Antibody Fv design against a nuclear transport factor 2 family protein

The target is a nuclear transport factor 2 family protein from the Terrabacteria group, possibly one domain of it: MVINDFVSAMQSKDHEALAACFAEECRLFDYCPSVVKRQNSFLFGRNAIEMYYHNKFMFGGFGMLDPRVVNERTVNFYADYNGTIIHALAQIENCTDGSCSLDDSLIRELVIRPA

Starting antibody Fv, heavy chain then light chain, each numbered sequentially from 1: VH: QVQLQQSGADLVRPGASVKLSCTASGFSILDQYIHWVKQRPEQGLEWIGRIVAILGRTKYAPKFQDKATLTADTSSNTAYLQLSSLTSEDTAVYYCGRGGDLSSWGQGTTLTVSS VL: DIVMTQSQKLMSTSVGDRVSITCKASQIVNNELAWYQQKPGQSPKPLIYLASTRHTGVPDRFTGSGSGTDFTLTINNVQSDDLADYFCLQSVDAPYTFGAGTKLELK

In silico complex, binder last:
């Protein structure tokens, strides 16, 4: 399950492995930064995601703590923003029309929200 | 305005225990790391440990593992450092600090251990 | 444990000078390094976090630089109020560790 690869890459702070979880044409919507008075991030494409997490891991003091995979599309975790801890949910939303499969897919759309 | 208000100076006998307090205002200790630091003139600054209440998690420096106990009371917004089996080596100024990088410091508590 | 080395314990300077205080880590700490100023009888005052970001209210004559293992706090146009002890801190790996400090004094 790609959700497990995503969590593993986040735990190891490996921006290259993290980007590899995504399809080349993908979207990521991160709504958590506004909770710590930063701009939310809306990213398009694998390269944008790789750079985003490179900067967060290397320069932003960011980490994923205590991840709990709920199902093949969803993980709860705590986001550490340089000592400020927020509860967060990441959800794979590869299909928006109510019909999709995640069997062998890379992530095409991920939404991360404060919980 | 962010503040950390520490308990007043204390004079205690060897072998006793003491509980130092650090009360936060302007932020909640629920979702912020609170650190404790010991300072002696010849030993410099020594990190004792940290606590964050939302995770129920503490981390200690190995040197202080059997000496110090960190707790937090979110209802009073107060963090505590308990020191046990006091000796003259525990005579020091103790600081609390917040965040991943100790971005705010309390005023310090002077502890004197004397027979 | 990561050892933080401030090789100069004492630096003499004059008002108006430029001073560089160094801190070397025994292991890579990336940019998770902070600088503090401490005057006698006071708690440490935060100056720099994440190696190069100034805390609110810190004058721009204080700059932090470096990454990895070698870090520098630079004070431009030293003022008499800047005479203090200066410490680095790494926060990448527990136990968090401080440098032994560098005292800045007048010639």
């Amino acid at each position: 399950m790609v959700i497990n690869d995503f969590v593993s890459a986040m735990q190891s702070k490996d921006h290259e492995a993290l980007a590899a979880c995504f399809a080349e044409e993908c979207r990521l919507f991160d709504y958590c930064p506004s909770v710590v008075k930063r701009q939310n991030s809306f990213l398009f494409g694998r390269n944008a995601i790789e750079m985003y997490y490179h900067n967060k891991f290397m320069f932003g003091g960011f980490g994923m703590l205590d991840p709990r995979v709920v199902n093949e599309r969803t993980v709860n975790f705590y986001a550490d923003y340089n000592g400020t801890i927020i509860h967060a949910l990441a959800q794979i939303e590869n299909c928006t029309d109510g019909s999709c499969s995640l069997d062998d897919s890379l992530i095409r759309e991920l939404v991360i929200r404060p919980a | 305005q962010v503040q950390l208000q520490q308990s007043g100076a204390d004079l205690v006998r060897p072998g006793a225990s003491v509980k130092l307090s650090c009360t936060a205002s302007g932020f909640s200790i629920l979702d912020q790391y609170i650190h404790w630091v010991k300072q002696r003139p010849e030993q410099g600054l020594e990190w004792i440990g940290r606590i964050v209440a939302i995770l129920g998690r503490t981390k200690y420096a190995p040197k202080f593992q059997d000496k110090a106990t960190l707790t937090a009371d979110t209802s009073s917004n107060t963090a505590y450092l308990q020191l046990s089996s006091l000796t003259s080596e525990d005579t020091a100024v103790y600081y609390c600090g917040r965040g991943g990088d100790l971005s705010s410091w309390g005023q310090g508590t002077t502890l004197t251990v004397s027979s | 444990d990561i050892v933080m080395t401030q090789s100069q314990k004492l630096m003499s300077t004059s008002v108006g000078d430029r001073v560089s205080i160094t801190c070397k880590a025994s292991q890579i700490v990336n940019n998770e390094l902070a600088w503090y100023q401490q005057k006698p009888g006071q708690s440490p005052k935060p100056l720099i976090y994440l190696a190069s970001t100034r805390h609110t209210g810190v004058p721009d004559r204080f700059t932090g630089s470096g990454s990895g293992t070698d870090f520098t706090l630079t004070i431009n146009n030293v003022q008499s109020d800047d005479l203090a002890d200066y410490f680095c801190l790494q926060s990448v790996d527990a136990p968090y560790t401080f440098g032994a400090g560098t005292k800045l004094e007048l010639k």

The structures and the effects on binding were all computed from models, not measured, so every one of them is a prediction.

1. The first design combined the heavy-chain substitutions D31F and I54S with light N31S. In the starting antibody, heavy D31 (CDR-H1) formed a backbone-to-backbone H-bond with target I85, and heavy I54 (CDR-H2) packed against target Y78 and I85. Light N31 (CDR-L1) H-bonded to the backbone of target M58 and packed on F59. Together the substitutions were predicted to destabilize the complex strongly, and the starting antibody remained the best design so far. The model gave no dependable placement for the new residues. One likely factor is that serine offers Y78 and I85 much less nonpolar surface than isoleucine, but the three changes were not separated.

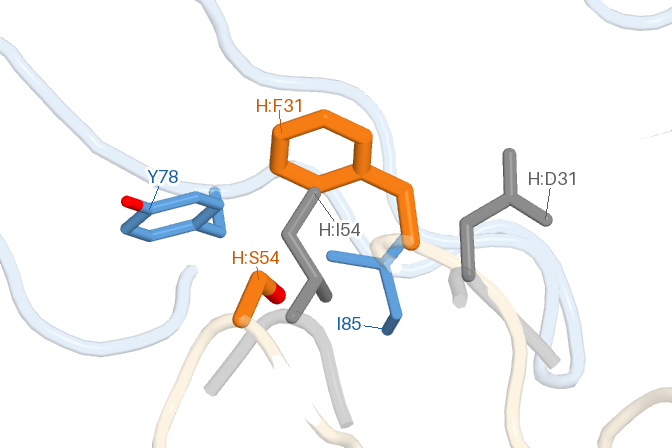
Close-up of heavy D31F and I54S near target Y78 and I85, with old side chains in gray, new ones in orange and target residues in blue. Here and below, any dashes link polar atoms that lie close in one sampled model; the text goes by what most predictions agree on, which may be fewer bonds.

2. Three light-chain substitutions came next: N31H and E32R in CDR-L1, and Y49F in the framework. N31 made the contacts with M58 and F59 described above, E32 had no lasting contact with the target, and Y49 only grazed target N82. Predicted binding was improved, and this became the best design so far. H31 packed on M58 and F59 without the H-bond that N31 had made, R32 gained an H-bond to N82, and F49 still only grazed N82. Heavy L55 also now packed on I85. The new polar contact from R32 may have helped, though the gain belongs to the set.

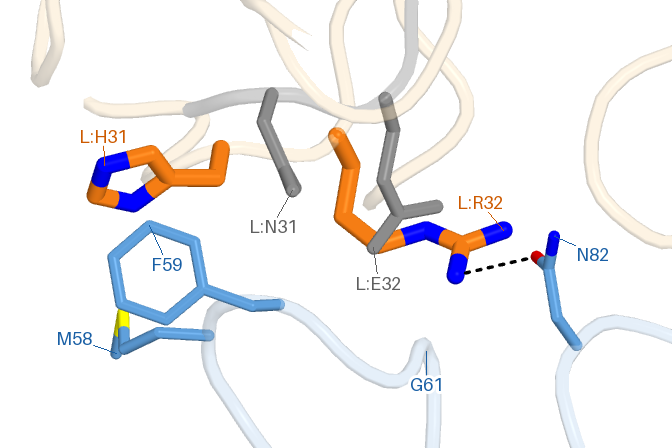
Close-up of light N31H and E32R, with target M58, F59, G61 and N82.

3. This design paired heavy L55A with light F49I. Heavy L55, in CDR-H2, packed on target Y78 and I85, while light F49 lay at the edge of N82. The predicted effect was strongly negative, so neither substitution was kept. No trustworthy interface was modelled. Alanine is much smaller than leucine and would probably leave Y78 and I85 less well covered, although the change at light 49 may have contributed.

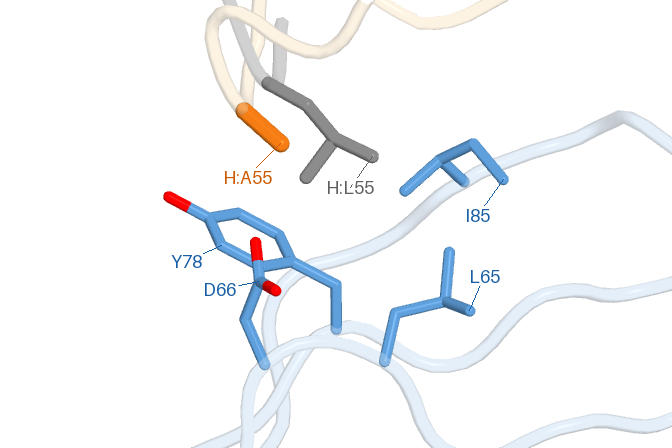
Close-up of heavy L55A, with target L65, D66, Y78 and I85.

4. Heavy I54R and heavy G100I were introduced together. I54 packed on target Y78 and I85, and G100, in CDR-H3, shared a backbone-to-backbone H-bond with target N82. Predicted binding was greatly reduced, and the best design so far was unchanged. The positions of the new side chains could not be modelled reliably. Arginine puts a charge where a nonpolar residue had been, and isoleucine adds bulk where glycine had no side chain; either could plausibly account for the loss.

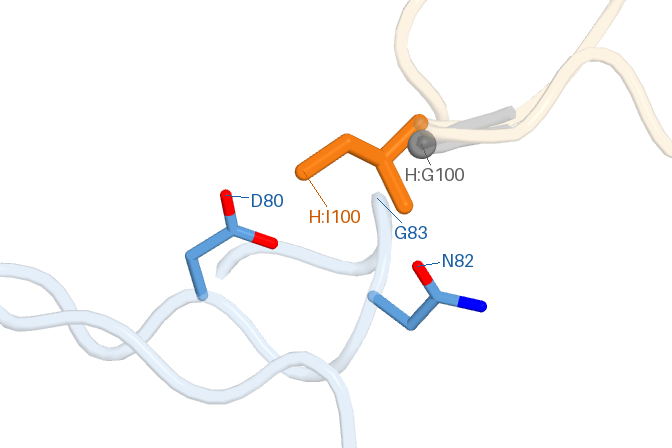
Close-up of heavy G100I laid onto the earlier design's pose, with target D80, N82 and G83.

5. Heavy I29V, in CDR-H1, was joined by light N30G, in CDR-L1. Heavy I29 had no lasting contact with the target, whereas light N30 packed on target M58. The pair was predicted to stabilize the complex, and both substitutions were carried forward. V29 still had no steady contact, and G30 gave up the one to M58. The listed contacts therefore do not explain the gain; they suggest only that the N30 contact was dispensable in this combination.

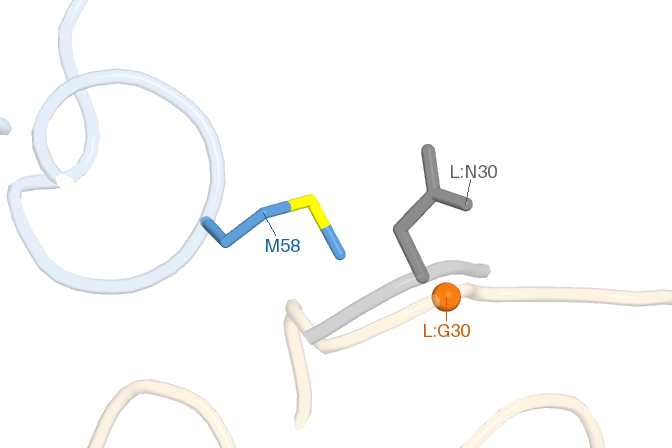
Close-up of light N30G beside target M58.

6. This design carried heavy R57Y and heavy G100Y. R57, in CDR-H2, formed a salt bridge with target D66, and G100 held its backbone H-bond with N82. The substitutions were predicted to destabilize the complex by a wide margin, and neither was retained. The new contacts remained unresolved. Tyrosine lacks the positive charge needed to pair with D66, and at position 100 it is far larger than glycine, so both changes are plausible contributors.

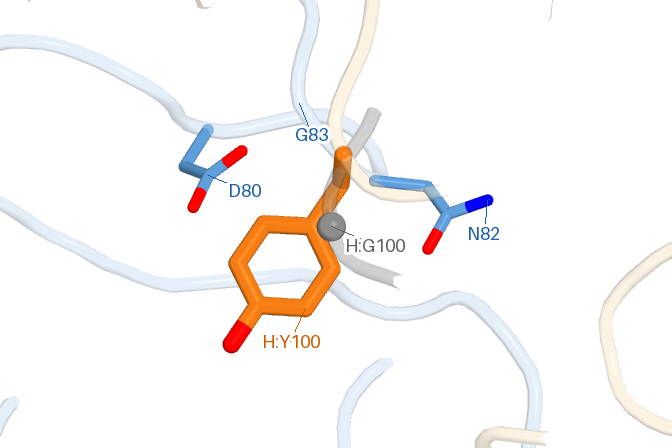
Close-up of heavy G100Y, with target D80, N82 and G83.

7. Three heavy-chain substitutions were combined: R57N, G100L and D101E. R57 paired with target D66, G100 H-bonded through its backbone to N82, and D101, also in CDR-H3, only grazed N82 in the best design so far. Predicted binding fell sharply, and that design stayed in place. No clear set of new contacts emerged. Asparagine is uncharged and cannot replace the salt bridge to D66, which probably mattered, but the combination hides each substitution's share.

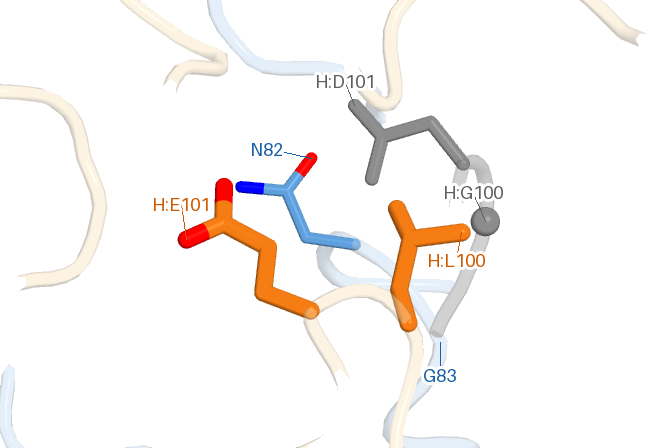
Close-up of heavy G100L and D101E, with target N82 and G83.

8. Heavy Y33F, R57G and G100K were made together. Y33, in CDR-H1, H-bonded to target D80, formed a backbone-to-backbone H-bond with G83 and packed on G83. R57 and G100 made their usual contacts with D66 and N82. The predicted effect was strongly negative, and the best design so far did not change. The model did not settle on a reliable arrangement. Phenylalanine lacks tyrosine's hydroxyl and glycine lacks arginine's charge, so polar contacts were probably lost at both positions.

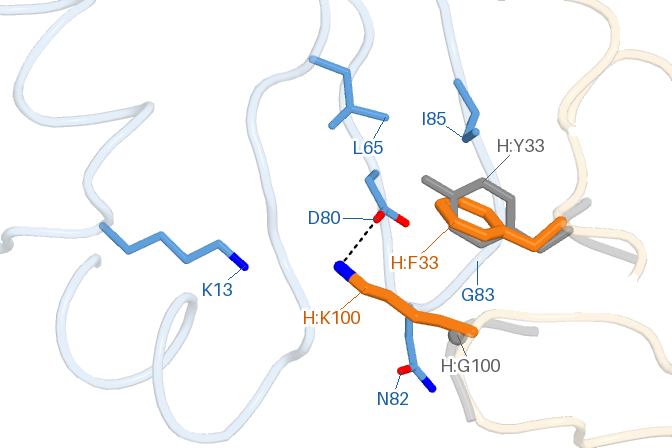
Close-up of heavy Y33F and G100K, with target K13, L65, D80, N82, G83 and I85.

9. Two CDR-H1 substitutions, heavy D31N and Q32V, accompanied light Y49 in place of F49 (F49Y). D31 shared a backbone-to-backbone H-bond with target I85, Q32 H-bonded to T84 and packed on it, and F49 grazed N82. Predicted binding improved, and the design became the best so far. N31 kept the backbone H-bond and its side chain added another to the backbone of I85. V32 lost the H-bond to T84 but still packed there, and Y49 touched N82 no more firmly than F49 had. The added H-bond from N31 may have helped, but the three changes were not tested apart.

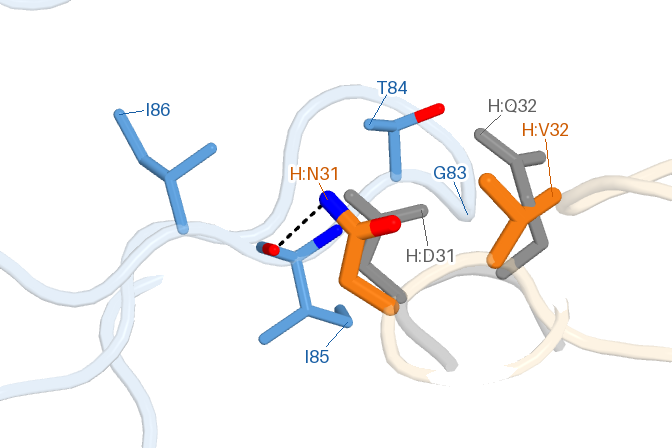
Close-up of heavy D31N and Q32V, with target G83, T84, I85 and I86.

10. Heavy I54N was combined with light Y49F. I54 packed on target Y78 and I85, and Y49 made only slight contact with N82. The pair was predicted to destabilize the complex greatly, so both earlier residues stayed. No reliable new contacts could be assigned. Asparagine is polar and probably a poor substitute for isoleucine against Y78 and I85. Phenylalanine at light 49 had already appeared in designs with improved predictions, which makes it a less likely cause.

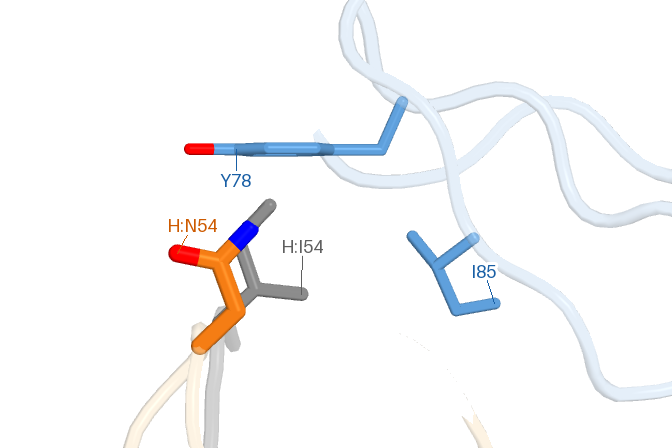
Close-up of heavy I54N laid onto the earlier design's pose, with target Y78 and I85.

11. Heavy I54F came with light H31M and light L50N. I54 packed on Y78 and I85, H31 on M58, and L50, in CDR-L2, on target G60. Predicted binding was much reduced, and the best design so far held its place. The altered interface was not modelled dependably. Phenylalanine is nonpolar but larger and differently shaped than isoleucine, so a poor fit is possible; asparagine at light 50 also exchanges a nonpolar side chain for a polar one.

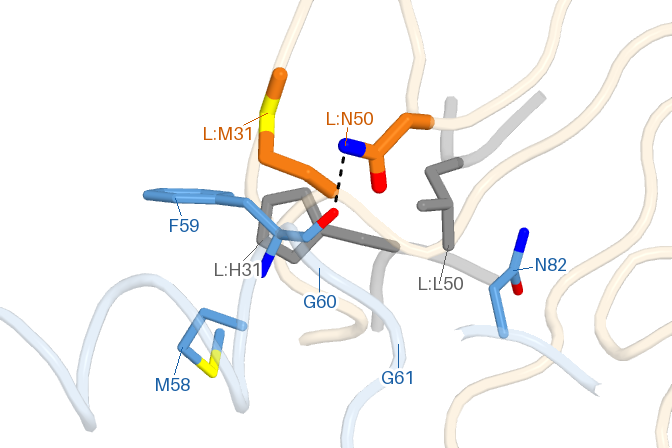
Close-up of light L50N and H31M, with target M58, F59, G60, G61 and N82.

12. This design held heavy Y33N, R57Q and G100L. Y33 made a backbone-to-backbone H-bond with target G83 and packed on G83 and I85, R57 formed the salt bridge with D66, and G100 had its backbone H-bond with N82. A large negative effect was predicted, and none of the three was kept. Their new contacts could not be established. Y33N removes an aromatic ring and R57Q a positive charge, both likely losses, but the result cannot be divided among the three.

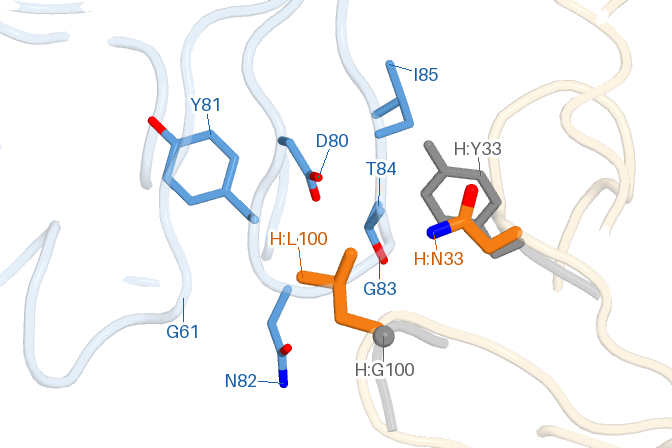
Close-up of heavy Y33N and G100L laid onto the earlier design's pose, with target G61, D80, Y81, N82, G83, T84 and I85.

13. Heavy L30Y, in CDR-H1, was tested alone. L30 had no steady contact with the target. The substitution was predicted to stabilize the complex, and Y30 entered the best design so far. It too made no lasting target contact, so the gain can be assigned to this substitution but not explained by the contacts.

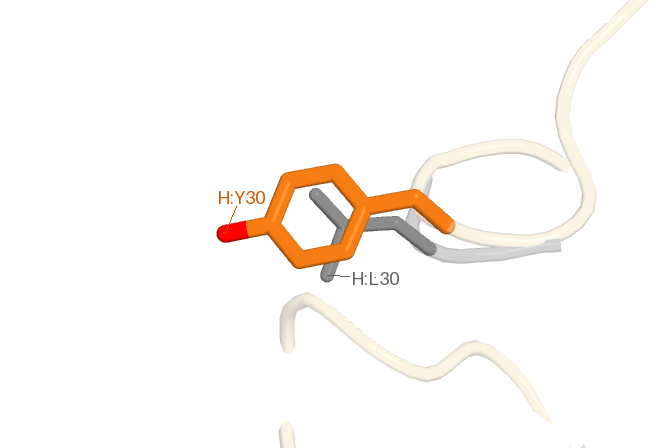
Close-up of heavy L30Y, with no target residue near enough to be drawn.

14. Heavy G99L, in CDR-H3, was combined with light R32H and light L50I. G99 lightly touched target N82 and G83, R32 H-bonded to N82, and L50 packed on F59, G60 and G61. The predicted effect was strongly negative, leaving the best design so far as it was. No dependable replacement contacts were found. Leucine adds bulk at a glycine position, a plausible source of trouble, but the light-chain changes may have mattered as well.

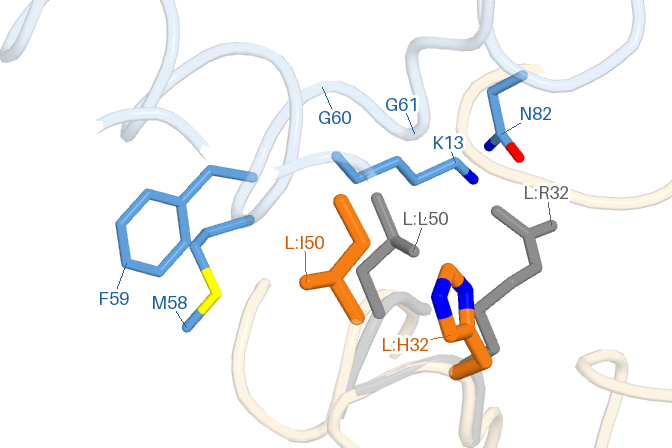
Close-up of light L50I and R32H laid onto the earlier design's pose, with target K13, M58, F59, G60, G61 and N82.

15. Heavy I54N appeared again, now with heavy D101H and light L50W. I54 packed on Y78 and I85, D101 H-bonded to N82, and L50 packed on F59, G60 and G61. Predicted binding dropped heavily, and all three earlier residues remained. The model offered no secure view of the new contacts. Polar asparagine again probably suited Y78 and I85 poorly, while tryptophan is much bulkier than leucine; their separate effects are unknown.

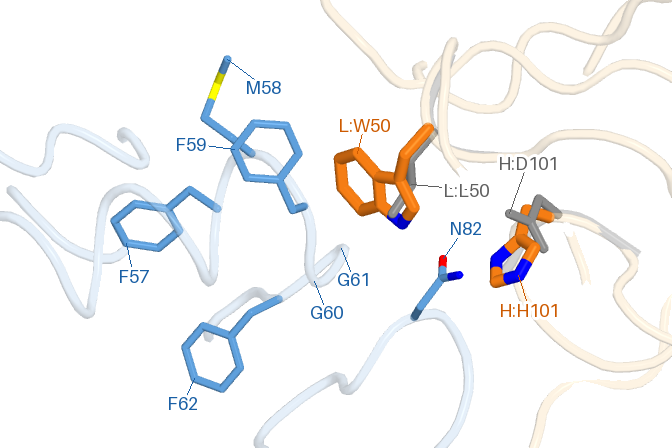
Close-up of light L50W and heavy D101H laid onto the earlier design's pose, with target F57, M58, F59, G60, G61, F62 and N82.

16. Two CDR-H3 substitutions, heavy D101E and L102I, were made together. D101 H-bonded to target N82, and L102 had no lasting target contact. The pair was predicted to destabilize the complex, though less severely than many earlier combinations, and it was not carried forward. E101 only grazed N82, and I102 remained without steady contact. Glutamate keeps the negative charge but is longer, so the lost H-bond is a likely, though not isolated, cause.

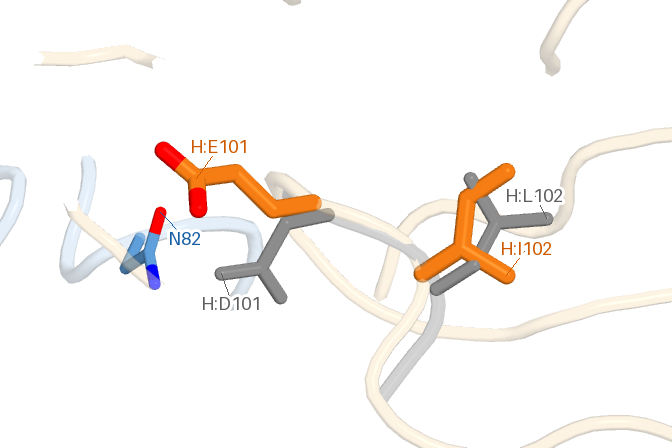
Close-up of heavy D101E and L102I near target N82.

17. Heavy V29I and heavy V32Q restored two of the starting antibody's CDR-H1 residues. V29 had no steady target contact, and V32 packed on target T84. Predicted binding was reduced, and the best design so far kept both valines. I29 still made no lasting contact, while Q32 packed on T84 and regained an H-bond to it. The extra H-bond did not bring a predicted gain, and the contacts do not show why.

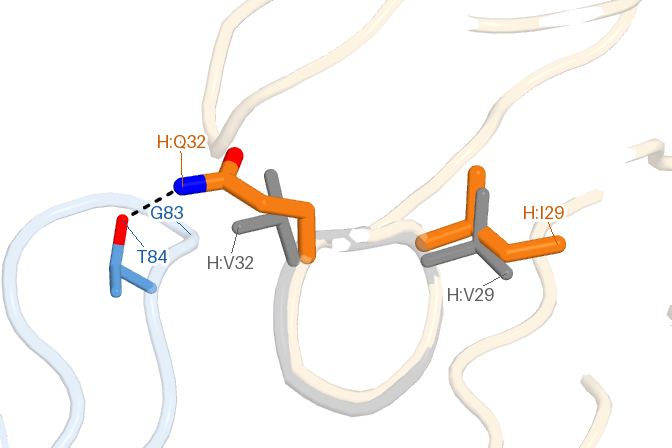
Close-up of heavy V32Q and V29I, with target G83 and T84.

The overall best was the design reached with heavy L30Y, predicted to bind far better than the starting antibody. It differs by heavy I29V, L30Y, D31N and Q32V, and light N30G, N31H and E32R: VH: QVQLQQSGADLVRPGASVKLSCTASGFSVYNVYIHWVKQRPEQGLEWIGRIVAILGRTKYAPKFQDKATLTADTSSNTAYLQLSSLTSEDTAVYYCGRGGDLSSWGQGTTLTVSS VL: DIVMTQSQKLMSTSVGDRVSITCKASQIVGHRLAWYQQKPGQSPKPLIYLASTRHTGVPDRFTGSGSGTDFTLTINNVQSDDLADYFCLQSVDAPYTFGAGTKLELK

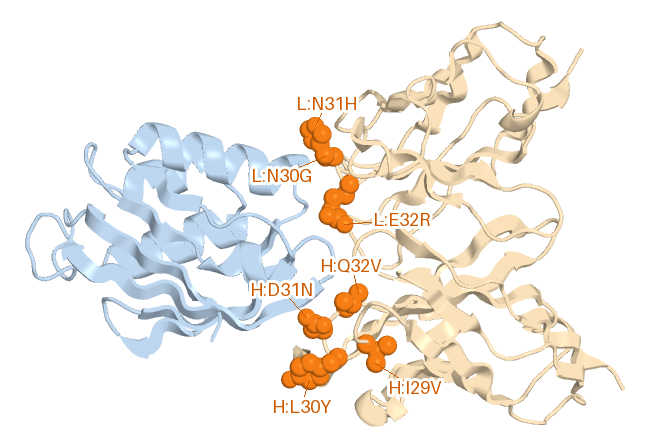
The whole final complex, with the target in pale blue, the antibody in pale orange and the side chains that differ from the start as orange spheres.

What this target wants from a binder

The predictions favored a nonpolar CDR-H2 surface against target Y78 and I85. Heavy I54 fared poorly as serine, arginine, asparagine or phenylalanine, so both polarity and shape may matter, and L55 fared poorly as alanine. Every one of these tests included other substitutions.

Heavy R57 is best kept as a positively charged partner for D66; every replacement tried was uncharged. Heavy G100 is best left as glycine beside N82, since each larger residue came with a large predicted loss. R57 was never changed without G100, however, so its own importance is less certain. Heavy Y33, and D101 with its H-bond to N82, also look worth keeping, with the same caution.

In CDR-H1, the predictions favored N31, which can H-bond to the backbone of I85, and V32, which packs on T84. V29 and Y30 also belonged to improved designs without touching the target; only Y30 was tested alone.

On the light chain, the favored set was H31 against M58, R32 H-bonded to N82, and L50 packed on F59, G60 and G61. Asparagine, isoleucine and tryptophan at L50 all appeared in much weaker predicted designs, but never alone. Above all, the predictions advise against polar or poorly fitting residues facing Y78 and I85, loss of the charge facing D66, and added bulk at heavy G100.